The target is Immunity protein 35 from Sphingomonas.

Target sequence: MRIDIDSARALAEAQARECLRSLAGNRDAYLREEHAEAPNCWFFFRAKDISVPPEQSLPADCAYAVSKWGDVRMIVDLSDDAGALSQHLTVMSHFFERSPSNADV

Starting minibinder sequence: MSVIEEFLERLENSPSGIFAAKLVKGERSAEVAVVVKGKGVVLTFRAGGKNELVKAKNKEEALRKAKKILERVLEN

Predicted structure:
Amino acid sequence: MRIDIDSARALAEAQARECLRSLAGNRDAYLREEHAEAPNCWFFFRAKDISVPPEQSLPADCAYAVSKWGDVRMIVDLSDDAGALSQHLTVMSHFFERSPSNADV
Amino acid sequence: MSVIEEFLERLENSPSGIFAAKLVKGERSAEVAVVVKGKGVVLTFRAGGKNELVKAKNKEEALRKAKKILERVLEN
């Protein structure tokens, strides 16, 4: 069952909240308005006003991929490199096509 | 050749670029996305409902860290 983007953003927001609440406190949204889209997924990115200290960057300094079936993954944030981001979208879209949510274990 | 050894060989031989794989051993599995950019490598792991992101400054470090994590999640 495919989900819409509003549902996908909500899933990514839940993951982002878990990753970011200790650094940014409680807030209504942890993600930017902008997203990237591929045939089988969306990417969502951390809000620009949330700073992640360099020493603690690894788990909190990520972006979020959500398949159109609702599968959420943490991914590297490549939003500053359009070519790499486009390649990453393509790779993740193909990955999700072969492994829909709860299909492969 | 084990599923971990196959993945490590793929990582070792990959050019700059991005790939993803799912590794299955028995009832355990791990999903890995790899970004190789220049000499640096970023790996993201999903196993047992948990996400882990690892940055490495070169492939030797990436291979060592990936081996340790994959052995932990697939074999222990």

All structures and changes in binding described here are predictions from a computational model, not experimental observations.

We begin with V24I, on the binder's first strand, where the valine has no stable contact with the target. Predicted binding is about the same, so the starting design remains our baseline, the best design so far. Isoleucine finds no lasting partner either, which probably explains why its extra carbon makes so little difference.

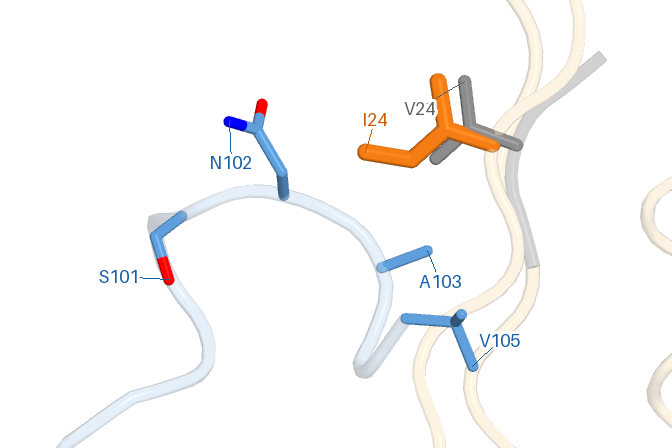
V24I is shown with target S101, N102, A103 and V105, with the old side chain in gray, the new one in orange and target residues in blue. These views use one predicted model apiece and draw its polar contacts as dashes; some don't hold up in repeat predictions, and the text doesn't count them.

On the same strand, A21V replaces an alanine that only grazes target F95. The replacement is predicted to strengthen binding, and it joins the baseline. Valine also just grazes F95, so the contacts don't explain the gain. Its branched side chain suits a strand and may help hold the binder's shape.

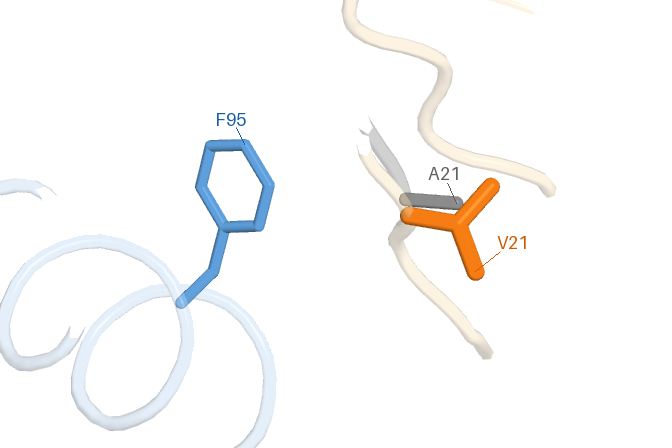
A21V is shown beside target F95.

The next step pairs R46D on the third strand with K55W on the fourth. Binder R46 lies against target R73, although both are positive, while K55 rests on target L58 and forms a salt bridge with D61. The pair underperforms badly in silico and is dropped. The model cannot place this variant reliably, so we have no new contacts to read. Aspartate might seem a natural partner for R73, but it is short and poorly suited to strands, and tryptophan cannot keep the salt bridge. Either could contribute.

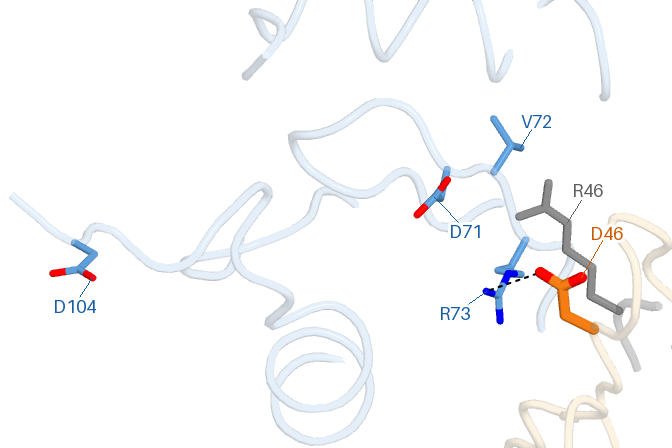
R46D is shown with target D71, V72, R73 and D104.

Back on the first strand, K22R replaces a lysine that brushes target F95. Predicted binding hardly moves, and the baseline keeps its lysine. Arginine brushes both F95 and P100 of the target, apparently too lightly to matter here.

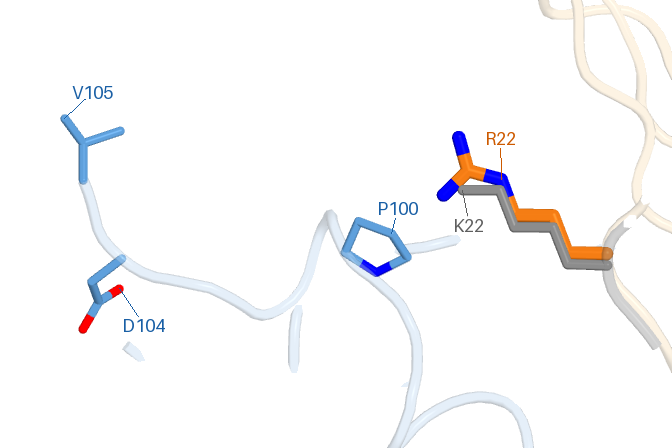
K22R is shown with target P100, D104 and V105.

Now take F19Y, R46K and L53E together. Binder F19, on the first strand, skims target V91, R46 lies against target R73, and L53, on the fourth strand, nestles against target L58 and C62. This combination is predicted to weaken binding greatly, so the baseline stands. No dependable bound arrangement emerges. Putting a charged glutamate against a nonpolar patch is a plausible cause, but we cannot separate it from the other replacements.

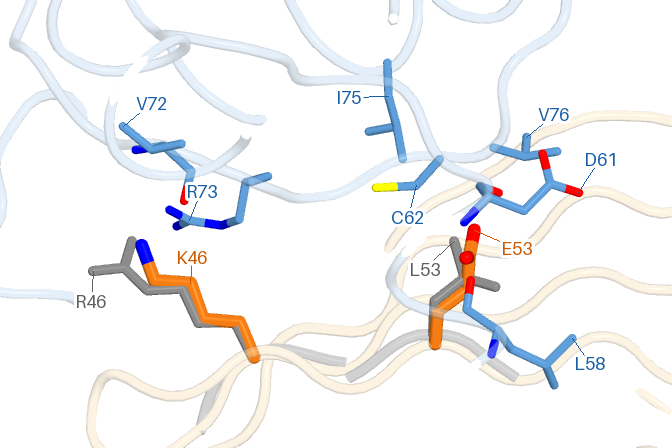
R46K and L53E are laid onto the baseline's pose, with target residues including L58, C62 and R73.

Another step combines E31N and V35E on the second strand with N51F on the fourth. Binder E31 makes a salt bridge with target R73 and touches F95, V35 sits against target V76, and N51 lies along target R73 and M74. In silico, the variant underperforms by a wide margin and is set aside. Its position on the target is uncertain. Removing a charge pair, putting charge at a hydrophobic contact and adding a bulky ring could each be responsible.

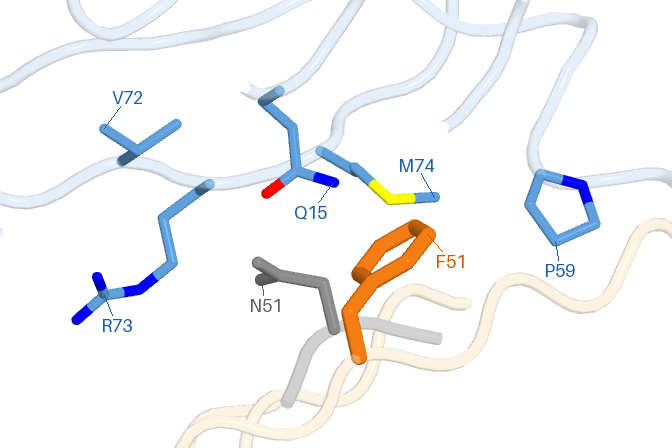
N51F is overlaid on the baseline's pose, with target residues including V72, R73 and M74.

With R46Y, we change only the arginine that sits against target R73. This design outperforms the baseline in silico and takes its place. Tyrosine keeps the contact with R73 without bringing a positive charge of its own. The likely benefit is relief from repulsion, along with a flat aromatic surface of the kind that arginine often favors.

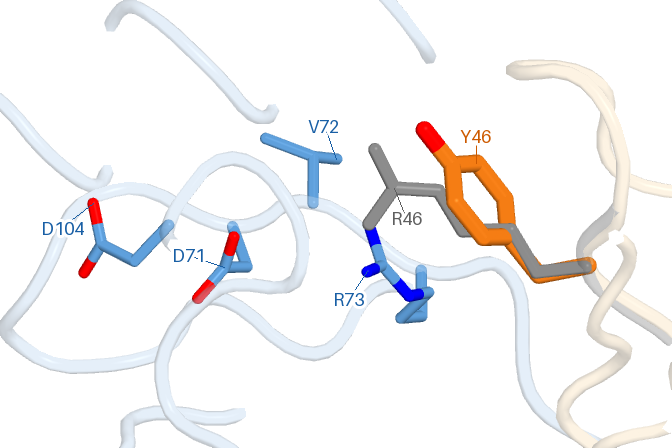
R46Y is shown with target D71, V72, R73 and D104.

From there we try I18H, K22D and N51Y. Binder I18, on the first strand, contacts Q87, H88 and V91 on a target helix, and K22 now rests on target F95. Binder N51 lies against target R73 and M74 and hydrogen-bonds to the M74 backbone. Together the replacements are predicted to weaken binding sharply, and none is kept. The model offers no trustworthy complex. Tyrosine may be too large to reproduce asparagine's backbone bond, although the charge reversal at 22 or the histidine at 18 could matter as much.

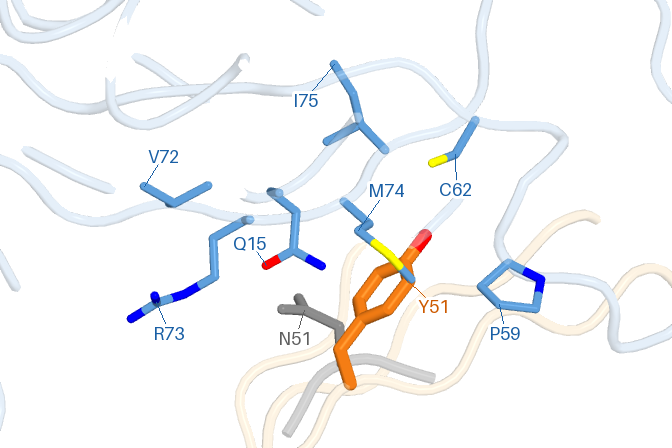
N51Y is laid onto the baseline's pose, with target residues including R73, M74 and I75.

Next, E31D and T44S each trim a carbon from a side chain. Binder E31 pairs with target R73 and touches F95, while T44, on the third strand, leans on target I75. The step is predicted to strengthen binding, and both replacements carry forward. Aspartate preserves the contacts of glutamate, and serine trades the I75 contact for a hydrogen bond to the target's M74 backbone. Elsewhere, binder N51 gains a hydrogen bond to the backbone of target V72 and binder L53 reaches target I75, while binder K55 loses its salt bridge to target D61. The smaller side chains may let the strands settle together better, though neither replacement can take the credit alone.

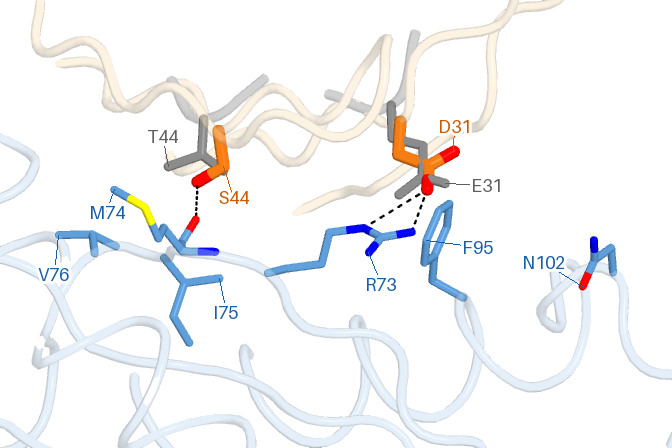
E31D and T44S are shown with target residues including R73, M74, I75 and F95.

We return to K55W, this time alone, with the lysine resting on target L58. The result is a tie in silico, and the baseline is unchanged. Tryptophan contacts target E55 and L58, and binder V35 picks up target H88, but the salt bridge between binder K37 and target D81 disappears. These gains and losses may cancel. The result also casts suspicion on R46D in the earlier pair, although the baseline has changed since then.

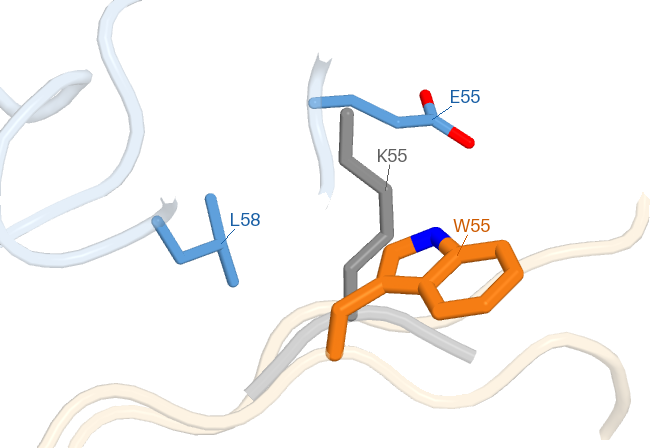
K55W is shown with target E55 and L58.

V21T puts a hydroxyl group at a position where valine only skims target F95. Predicted binding stays about level, so valine stays too. Threonine makes the same faint contact. Both residues branch close to the backbone, which fits the idea that strand preference matters more here than polarity.

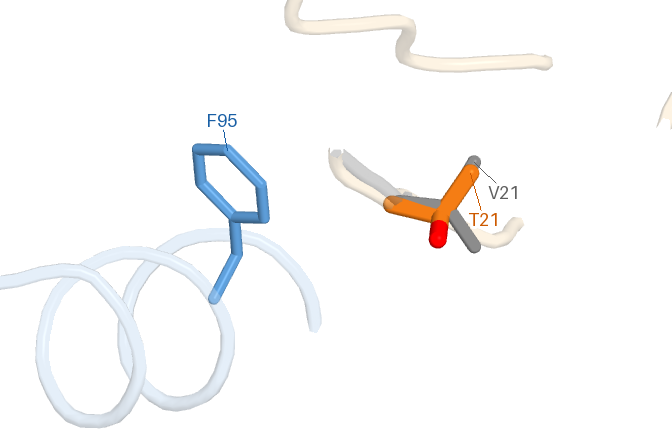
V21T is shown beside target F95.

Consider now K22R, D31N and V35S. Binder K22 lightly touches target F95 and S99, D31 bridges to target R73 and contacts F95, and V35 meets target V76. The variant underperforms severely in silico, and we keep the baseline. It has no reliable docked structure. Since K22R alone was neutral earlier, the likelier causes are the lost negative charge at 31 and the lost hydrophobic side chain at 35. Both combinations that remove these features fare poorly, but neither tells us which matters more.

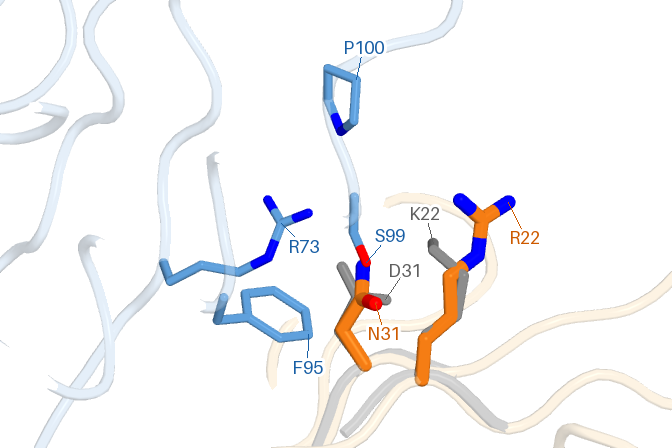
D31N and K22R are shown with target R73, F95, S99 and P100.

L53Y replaces a leucine that sits among target L58, C62 and I75. Binding is predicted to be essentially unchanged, and the baseline retains leucine. Tyrosine keeps those neighbors, adds target P59, M74 and V76, and hydrogen-bonds to target D61, which also regains its salt bridge with binder K55. The contacts don't explain why this brings no benefit. Perhaps accommodating the larger, more polar side chain costs as much as it returns.

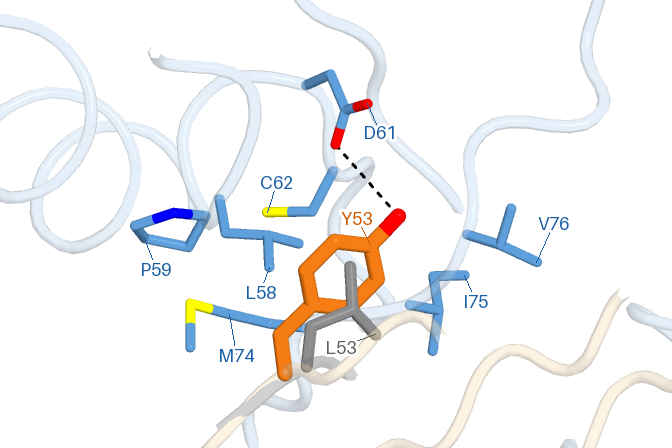
L53Y is shown with target L58, P59, D61, C62, M74, I75 and V76.

On the first strand, A20R replaces an alanine whose methyl group lies against target F95. This single replacement is predicted to weaken binding drastically and is discarded. The model finds no convincing placement for the binder. Most likely, a long, charged side chain cannot fit where alanine sits close to the target helix.

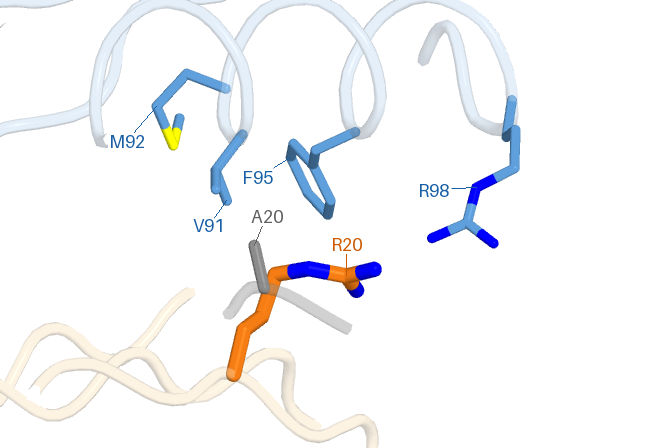
A20R is shown with target V91, M92, F95 and R98.

The next step brings together I18S, K22R and V73I. Binder I18 contacts target Q87, H88 and V91, and K22 brushes target F95 and S99. The binder's V73, in its second helix, has no persistent contact with the target. This variant outperforms in silico and becomes the baseline.

Serine gives up Q87, stays against H88 and V91, and adds a hydrogen bond to H88. Arginine rests on target S99 and hydrogen-bonds to the backbone of S99 and P100, despite approaching the positive target R73. Binder I73 still makes no steady contact. Meanwhile, binder V35 gains target L78 and H88, and binder N51 loses its bond to target V72. The new hydrogen bonds plausibly help, but K22R alone was neutral in an earlier baseline, so the gain belongs to the combination.

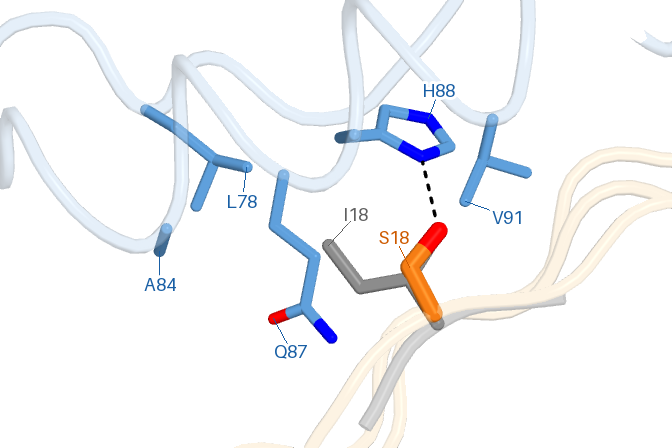
I18S is shown with target L78, A84, Q87, H88 and V91.

Now we pair Y46F with K55S, where the tyrosine lies on target R73 and the lysine on target L58. The variant roughly matches the baseline in silico and is not adopted. Phenylalanine keeps the R73 contact, serine scarcely reaches L58, and binder L53 gains contact with target C62. This suggests that the ring at 46 matters more than its hydroxyl, and that position 55 is fairly tolerant.

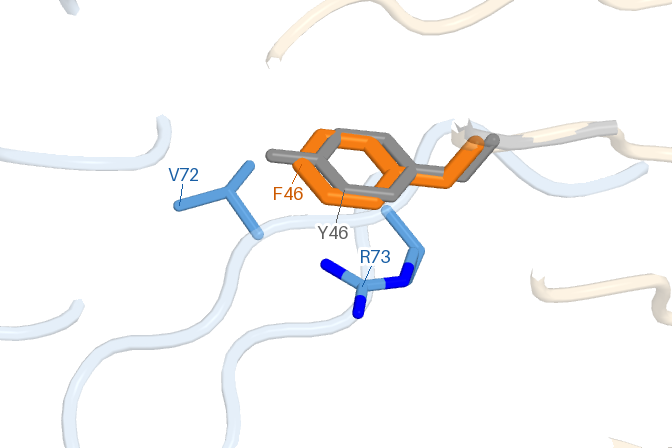
Y46F is shown with target V72 and R73.

S44W replaces the serine that hydrogen-bonds to the backbone of target M74. It is predicted to weaken binding by a large margin, so serine remains. Tryptophan presses against target C62, M74 and I75, but the hydrogen bond is gone. Binder S18 also loses target V91, and binder V35 loses target L78, suggesting that the large ring wedges other parts of the interface apart.

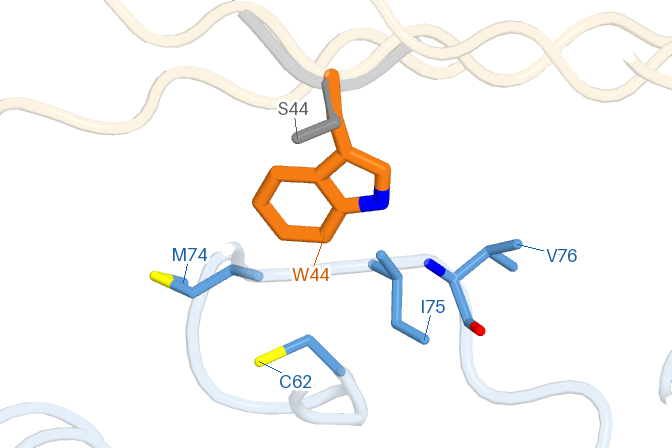
S44W is shown with target C62, M74, I75 and V76.

The best design in this ranked series therefore carries I18S, A21V, K22R, E31D, T44S, R46Y and V73I. It far outperforms the starting design in silico, and its interface is modelled with confidence.

Its sequence is: MSVIEEFLERLENSPSGSFAVRLVKGERSADVAVVVKGKGVVLSFYAGGKNELVKAKNKEEALRKAKKILERILEN

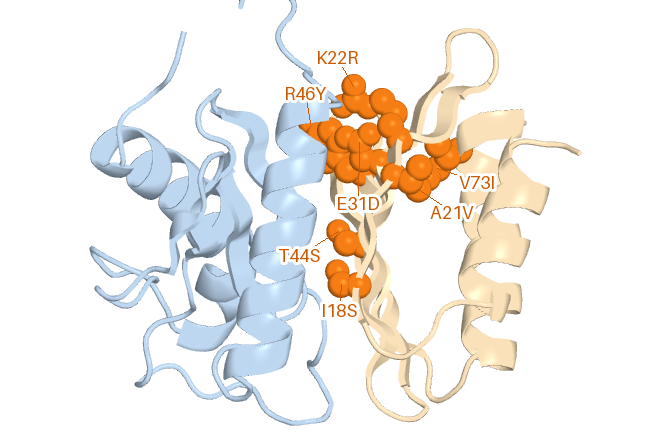
The whole final complex is shown with the target in pale blue, the binder in pale orange and the side chains that differ from the start as orange spheres.

So what does this target want from a binder? Along the target strand from V72 to I75, the predictions favor small polar side chains at binder positions 44 and 51, where serine and asparagine hydrogen-bond to the M74 backbone. Around target R73, they favor an acidic residue at 31 and an uncharged aromatic ring at 46, either tyrosine or phenylalanine. Hydrophobic side chains cover the neighboring surface, with binder V35 and V42 on target V76, and binder L53 on target L58, M74 and I75. Binder K37 adds a salt bridge to target D81, though neither it nor V42 is varied here.

Against the target helix, the favored design keeps a small alanine at 20, which meets target F95 and hydrogen-bonds through its backbone to target R98. On either side, it offers hydrogen bonds from serine at 18 to target H88 and from arginine at 22 to the target loop at S99 and P100, a pairing supported only as part of a combination. A strand-friendly valine or threonine suits position 21, while 24 and 55 appear more forgiving.

The predictions argue most directly against arginine at 20, tryptophan at 44 and arginine at 46 facing the target's own arginine. With less certainty, because the replacements come in groups, they also disfavor removing the negative charge at 31, making 35 polar or putting a negative charge at 53. A larger side chain that simply touches more of this target is not enough to improve predicted binding.